Redesigning a minibinder for a DUF2170 family protein

The target is a DUF2170 family protein from Roseibium sp. RKSG952: MTTVSTPWAAQTLKTAIESCEDLLPGEFTCEALGESALEVTVEAAGDLKLYVGITGEQIVTSTLLWARDEQENPEGFEATMLRNHKELLPLCALGIKEINGREYYELFGSMSSRSVLASVITEFRTIANNAIEMAKDLHPSKQLAA

The starting binder is: SIKVLDSSGNEINFEDLSEDTRRLIREIVERFRGRRYKITVRVDEKTNEVVVAVEVDGDVYIYILTPEEVFEIHFRLR

Co-folded model of the target and the binder:
């Protein structure tokens, strides 16, 4: 038994990321929001925010894309993504989340809260890269708030 | 039961937040009346963005408050 895996919590994951020398400087800036939530800023992706929920069994990472009502032909887009996202979106999935009466696309992924740090870092990098590629391919505004 | 952080992660007083921000946070807290919760608030003074994380019953709700809109992300992680 080489390791006893302890599940991540927000602070332990933050500390591990901040201590990881394999990251680019400023690649991920983390802020723990209590024991169960982490806000990750991806500087190289235009300060993209990843929101991370962490419990005893899983880590769920989510980033918000754009409102469904801003998408041309949303039903066709969704059908295409559902048929293809295994190949198009490694390590994550496209979802729809209703927020305050309005639907938004999100990219999300989940993994065991006992995953090694390298897997968590890969997940964050991959979700961020997928978000960039989706924004580019769909020609949305670079500024989602406008 | 509410912890407020500035953009550097330093704890600040809830009473130091703007009146509008305090009102929105109170509205969020009201949604969880009678439940055992913990709330962490992070304020970004440059963008006026406020992130509110509510931990309750093994779930996490994250509210993102911008000057224009309120976004909610719910993680049901059990």
């Amino acid at each position: 038994m080489t390791t006893v895996s302890t599940p991540w919590a927000a602070q332990t994951l933050k500390t591990a990321i901040e201590s990881c020398e394999d990251l680019l400087p400023g690649e991920f800036t983390c802020e723990a929001l209590g024991e169960s939530a982490l806000e990750v800023t991806v500087e190289a992706a235009g300060d993209l925010k990843l929101y991370v929920g962490i419990t005893g069994e899983q880590i769920v990472t989510s980033t918000l894309l754009w409102a469904r009502d801003e998408q041309e032909n949303p039903e066709g887009f969704e059908a295409t993504m559902l048929r293809n996202h295994k190949e198009l979106l490694p390590l994550c999935a496209l979802g729809i989340k209703e927020i305050n009466g309005r639907e938004y696309y999100e990219l999300f992924g989940s993994m065991s809260s006992r995953s090694v740090l390298a897997s968590v870092i890969t997940e964050f990098r991959t979700i961020a890269n997928n978000a960039i590629e989706m924004a580019k391919d769909l020609h949305p505004s670079k500024q989602l708030a406008a | 039961s509410i912890k407020v952080l500035d953009s550097s992660g330093n704890e600040i007083n809830f009473e130091d937040l703007s009146e509008d921000t305090r009102r929105l946070i109170r509205e969020i807290v009201e949604r969880f009346r009678g439940r055992r919760y913990k709330i962490t608030v992070r304020v970004d003074e440059k963008t006026n963005e406020v992130v509110v994380a509510v931990e309750v019953d093994g779930d996490v709700y994250i509210y993102i408050l911008t000057p224009e809109e309120v976004f909610e992300i719910h993680f049901r992680l059990r």

All structures and binding outcomes here are computational estimates, and none has been measured.

True or false: the binder change L77->A leaves binding about equal to that of the starting design? False; the variant is predicted to bind better. In the binder's C-terminal loop, leucine lies against target G53, I54, T55 and V60, whereas alanine only grazes T55 and G56. A backbone hydrogen bond to target T55 shifts to binder R76, so the smaller side chain may let the tail settle more comfortably. This variant becomes the template, the best design so far, on which the next round builds.

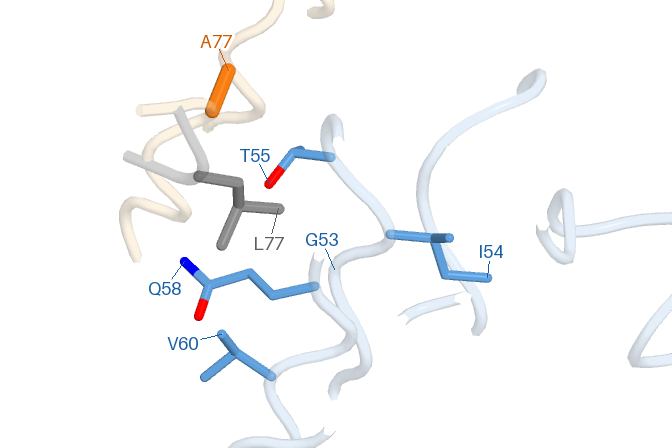
L77->A near target G53, T55 and V60, with the old side chain gray, the new one orange and target residues blue. Only one of the repeated predictions is pictured each time, with dashes for its possible hydrogen bonds; some don't hold up in repeat predictions, and the text doesn't count them.

Would F75->Y be a gain or a loss for binding? Neither, by prediction, so the template stays. On binder strand 4, phenylalanine covers target Y51, V52, G53, V60 and S62. Tyrosine keeps much of that packing and hydrogen-bonds to target S62 and the Y51 backbone, perhaps just repaying the cost of taking its hydroxyl out of water.

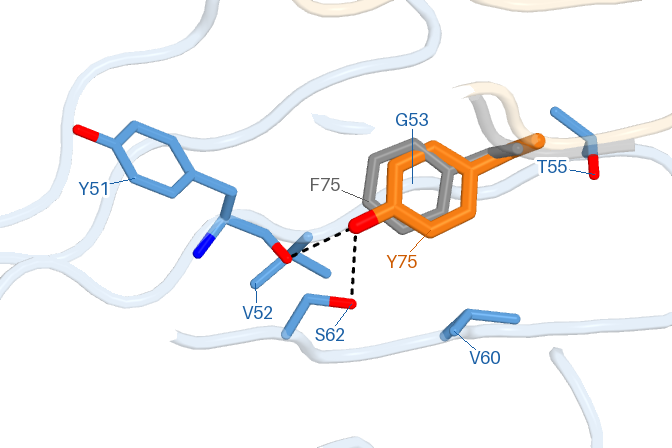
F75->Y beside target Y51, V60 and S62.

What is the expected effect of E55->K, E69->S and V70->S together? They are expected to diminish binding, and are dropped. On binder strand 2, E55 hydrogen-bonds to the backbone of target E35 and S36. Lysine removes a like-charge pairing with target E35 but loses those backbone bonds. On strand 4, S69 gives up glutamate's salt bridge to target R102 and hydrogen bond to Y104, while position 70 still bonds to target N100. Either loss could matter.

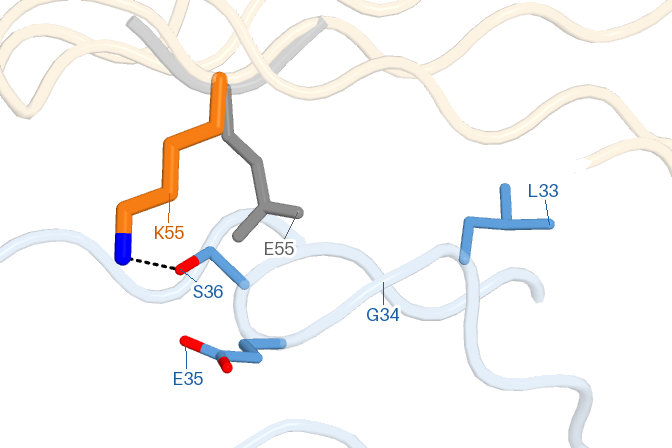
E55->K beside target G34, E35 and S36.

Is the R76->S variant expected to keep, gain or lose binding? It is expected to keep it, and the template is unchanged. Both residues bond to target T55 through the binder's loop backbone, which suggests that the side chain matters little.

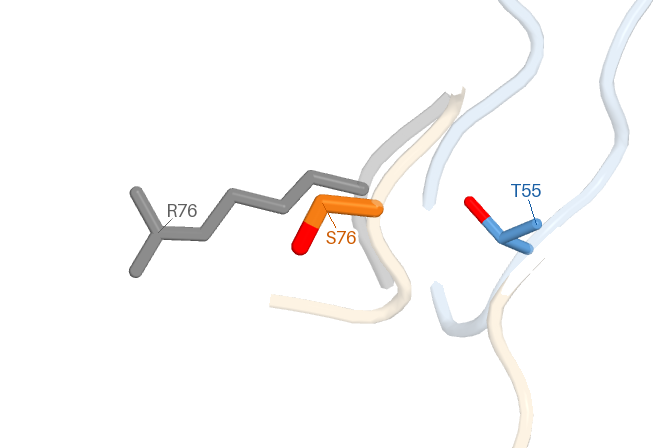
R76->S beside target T55.

Could T40->V, A53->Y and E55->F weaken the interaction? Yes, predicted binding falls sharply, and the template stays. Binder T40 and A53, on strands 1 and 2, rest against target L33, while T40 and E55 hydrogen-bond to the adjoining target loop. The variant cannot be placed reliably on the target. Lost polar groups and crowding by the new rings are both plausible causes.

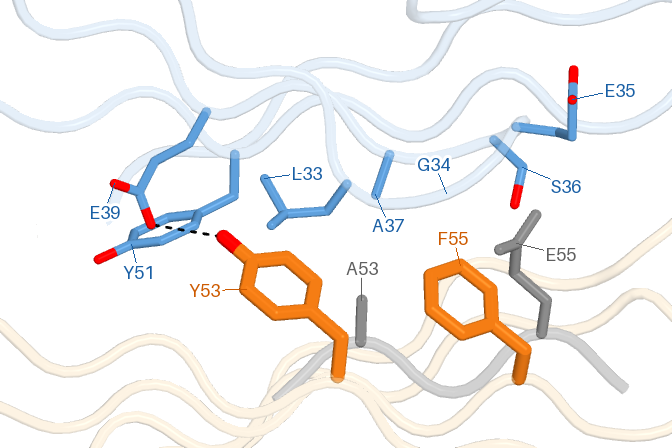
E55->F and A53->Y near target L33, E35, S36 and Y51.

True or false: the R78->Y variant and the template bind about equally? False; the variant is predicted to bind better and becomes the template. Arginine at the binder's tip has no lasting contact. Tyrosine lies against target E57 and Q58, and its backbone pairs with those of target T55 and E57. The ring may help anchor a loose end.

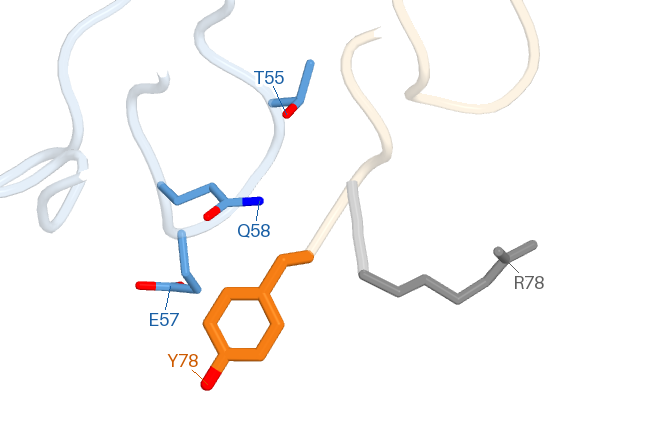
R78->Y beside target T55, E57 and Q58.

Would I62->D with F75->L be a gain or a loss? A large predicted loss, so neither is kept. I62, on binder strand 3, touches target A37 and Y51, next to the patch under binder F75. No dependable bound structure emerges, but putting a charge into a nonpolar contact while removing a ring probably disrupts this packing.

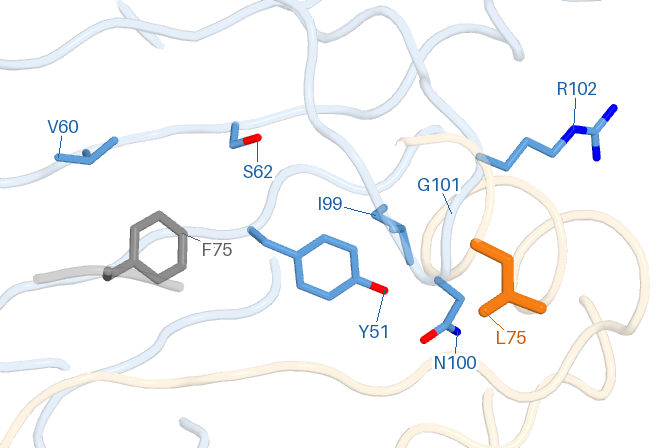
F75->L, with the variant laid onto the earlier design's pose, shown with target Y51, V60, S62 and I99.

What effect should F71->W with Y78->S have? They are expected to diminish binding, so the template stands. On strand 4, tryptophan meets the same target residues as phenylalanine: L64, I99 and Y104. Serine at the binder's tip hydrogen-bonds to the target backbone but loses tyrosine's packing against target E57 and Q58. That loss is a plausible cause, though the bulkier tryptophan may contribute.

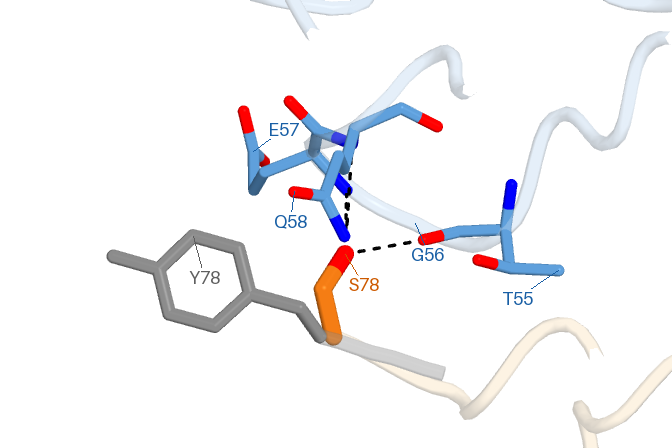
Y78->S beside target T55, E57 and Q58.

Should a variant with F71->L and F75->L keep, gain or lose binding? It is predicted to lose a great deal, and is set aside. Binder L71 retains its partners, but L75 no longer reaches target Y51 or S62. The tail also loses backbone bonds to target T55 and E57, despite gaining one to Q58. Leucine probably covers this sheet less fully than a flat ring.

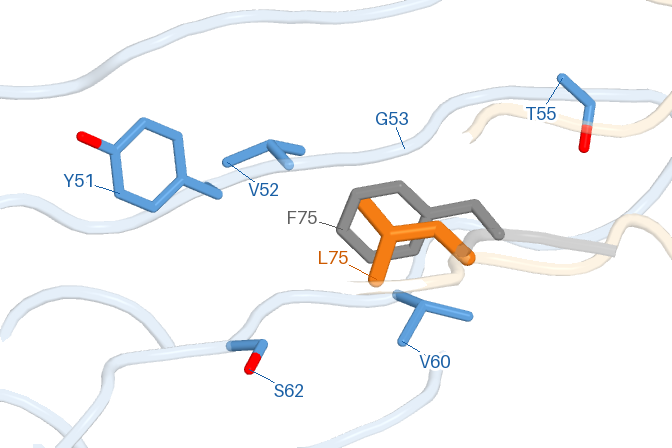
F75->L beside target Y51, G53, V60 and S62.

Could T40->L with V60->F weaken the interaction? Yes, modelled binding is far weaker, and both are discarded. In the template, T40 touches target L33 and bonds to the G34 backbone, while V60, on strand 3, meets target S36 and T55. The variant's placement is uncertain, so a lack of room for larger side chains is only an inference.

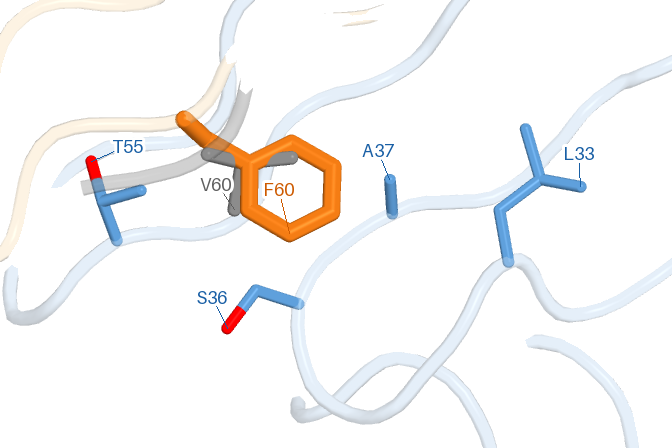
V60->F near target S36, A37 and T55.

True or false: H74->V with A77->H leaves binding about the same? False; predicted binding improves, and both join the template. Binder position 74 only brushes target K97 before and after, and H77 lightly touches target T55 and G56, much as alanine skims T55. Valine's preference for strands may help strand 4, but the contacts do not explain the gain.

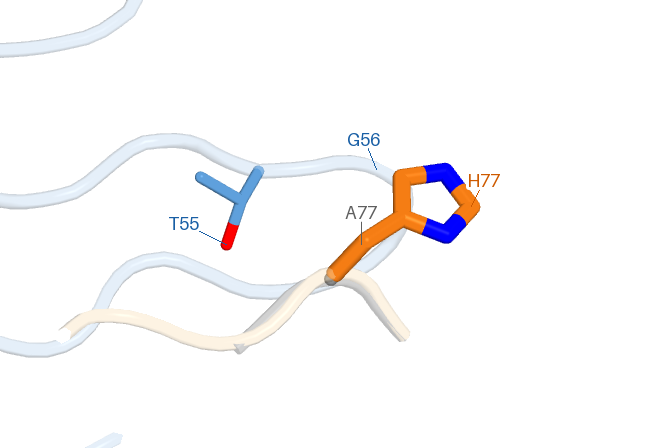
A77->H beside target T55 and G56.

Would E55->V be a gain or a loss? A predicted loss, so the template keeps glutamate. Valine hardly reaches target S36 and has no side-chain oxygen to accept hydrogen bonds from that loop. The salt bridge from binder K38 to target E35 also disappears. This lone change suggests that glutamate's bonds outweigh the nearby like charge.

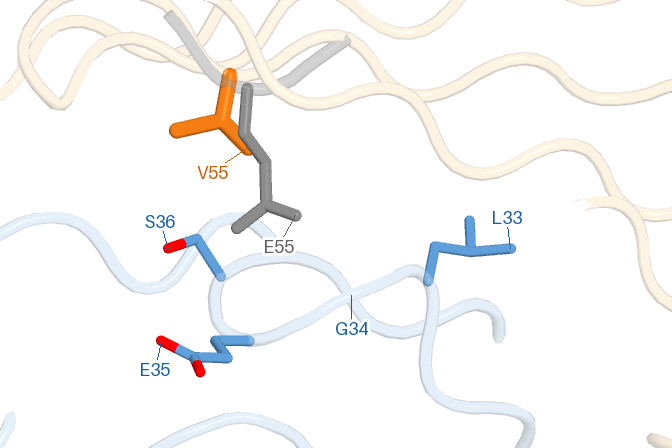
E55->V beside target G34, E35 and S36.

What is the expected effect of V60->Q, I73->Y and H77->N? They are expected to diminish binding greatly, and none is retained. Binder Q60 trades target S36 and T55 for A37, while binder T40 loses its hold on target L33 and G34. Binder Y73, on strand 4, and N77 add hydrogen bonds to the target backbone at L64 and G56, respectively. These apparently fail to offset the losses, though no single change can be blamed.

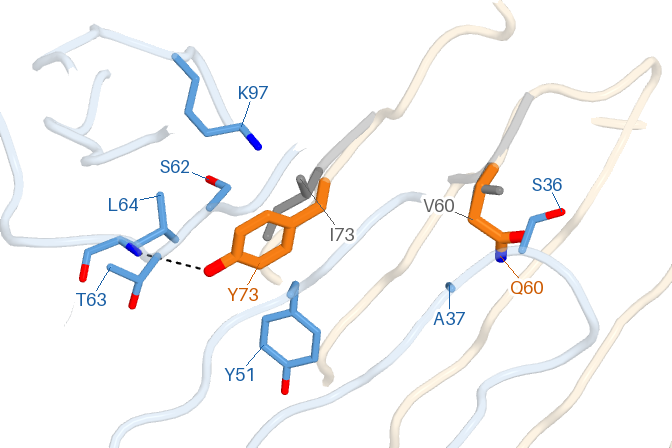
I73->Y and V60->Q near target S36, A37, Y51 and L64.

Is a variant with D44->G and E49->D expected to keep, gain or lose binding? It is expected to gain, and becomes the template. Both positions lie in binder loops. D44 only skims target K49, and G44, E49 and D49 make no persistent contact. Elsewhere, binder H77 settles against target T55 and G56, and binder R42 leaves target E31. The contacts offer no clear explanation.

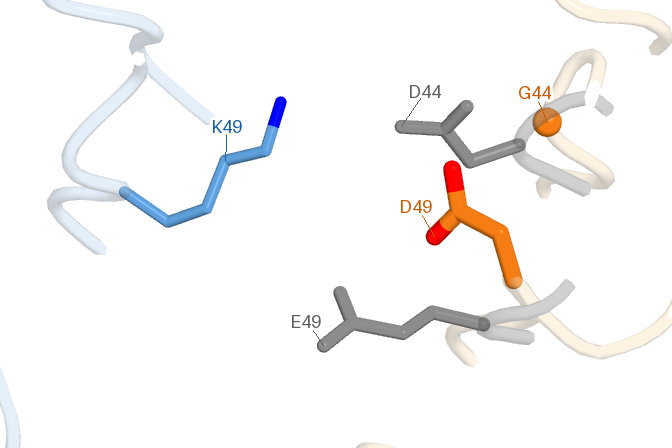
D44->G and E49->D shown with target K49.

Could I64->L with F75->M weaken the interaction? Yes, the predicted loss is large, and the template stays. Binder I64, on strand 3, and F75 both press against target Y51. The variant finds no convincing bound arrangement. Both replacements are hydrophobic, which suggests that shape also matters here.

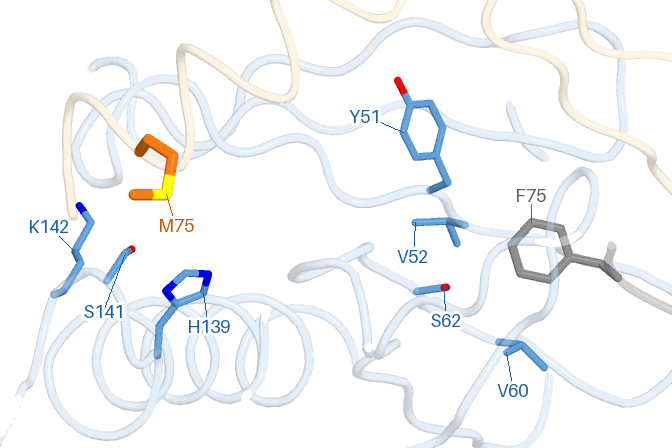
F75->M, with the variant laid onto the earlier design's pose, shown with target Y51, V52, V60 and S62.

True or false: S7->I, V50->T and I73->L together bind about as well as the template? False; the variant is predicted to bind better, and all are kept. In a binder loop, I7 rests against target E31, which serine only grazes. Loop position 50 has no steady contact either way, and L73 keeps isoleucine's partners, target Y51 and L64. Binder R76 gains a backbone bond to target Q58, while binder T40 loses its bond to target G34. Improved packing may help, but the credit cannot be divided.

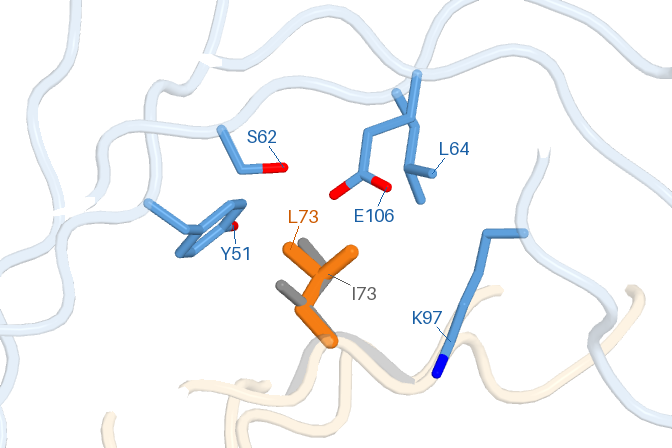
I73->L near target Y51, S62 and L64.

This last template is the best design overall, with a confidently modelled interface and far better predicted binding than the start. It carries S7->I, D44->G, E49->D, V50->T, I73->L, H74->V, L77->H and R78->Y: SIKVLDISGNEINFEDLSEDTRRLIREIVERFRGRRYKITVRVGEKTNDTVVAVEVDGDVYIYILTPEEVFELVFRHY

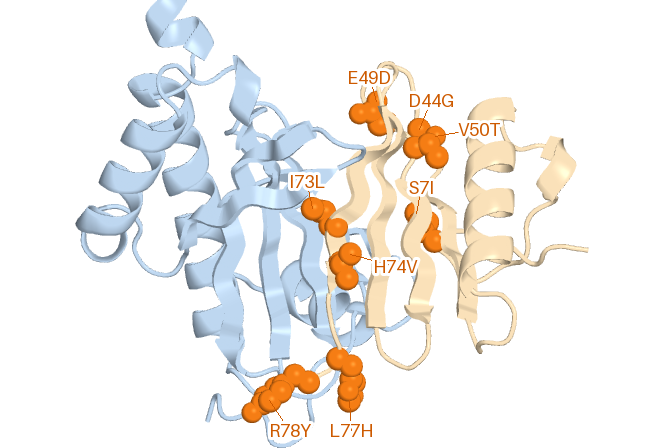
The final complex, with the target pale blue, the binder pale orange and side chains that differ from the start as orange spheres.

The predictions favor a binder that lays a closely fitted hydrophobic face across the target's sheet. That means an aromatic ring, phenylalanine or tyrosine, at binder position 75, aliphatic residues at 51, 62, 64 and 73 around target Y51, and phenylalanine at 71 against target L64, I99 and Y104. Along the target loop from L33 to S36, they favor hydrogen-bonding glutamate at binder position 55, supported by K38 and compact residues at 40, 53 and 60. In the tail, they favor backbone pairing with target T55 and E57, tyrosine at 78, and alanine or histidine over leucine at 77.

They argue against valine or lysine at binder position 55, leucine or methionine at 75, aspartate at 62, and extra bulk at 40, 53 or 60. Apart from valine at 55, these warnings come from combined changes, so each is less certain on its own.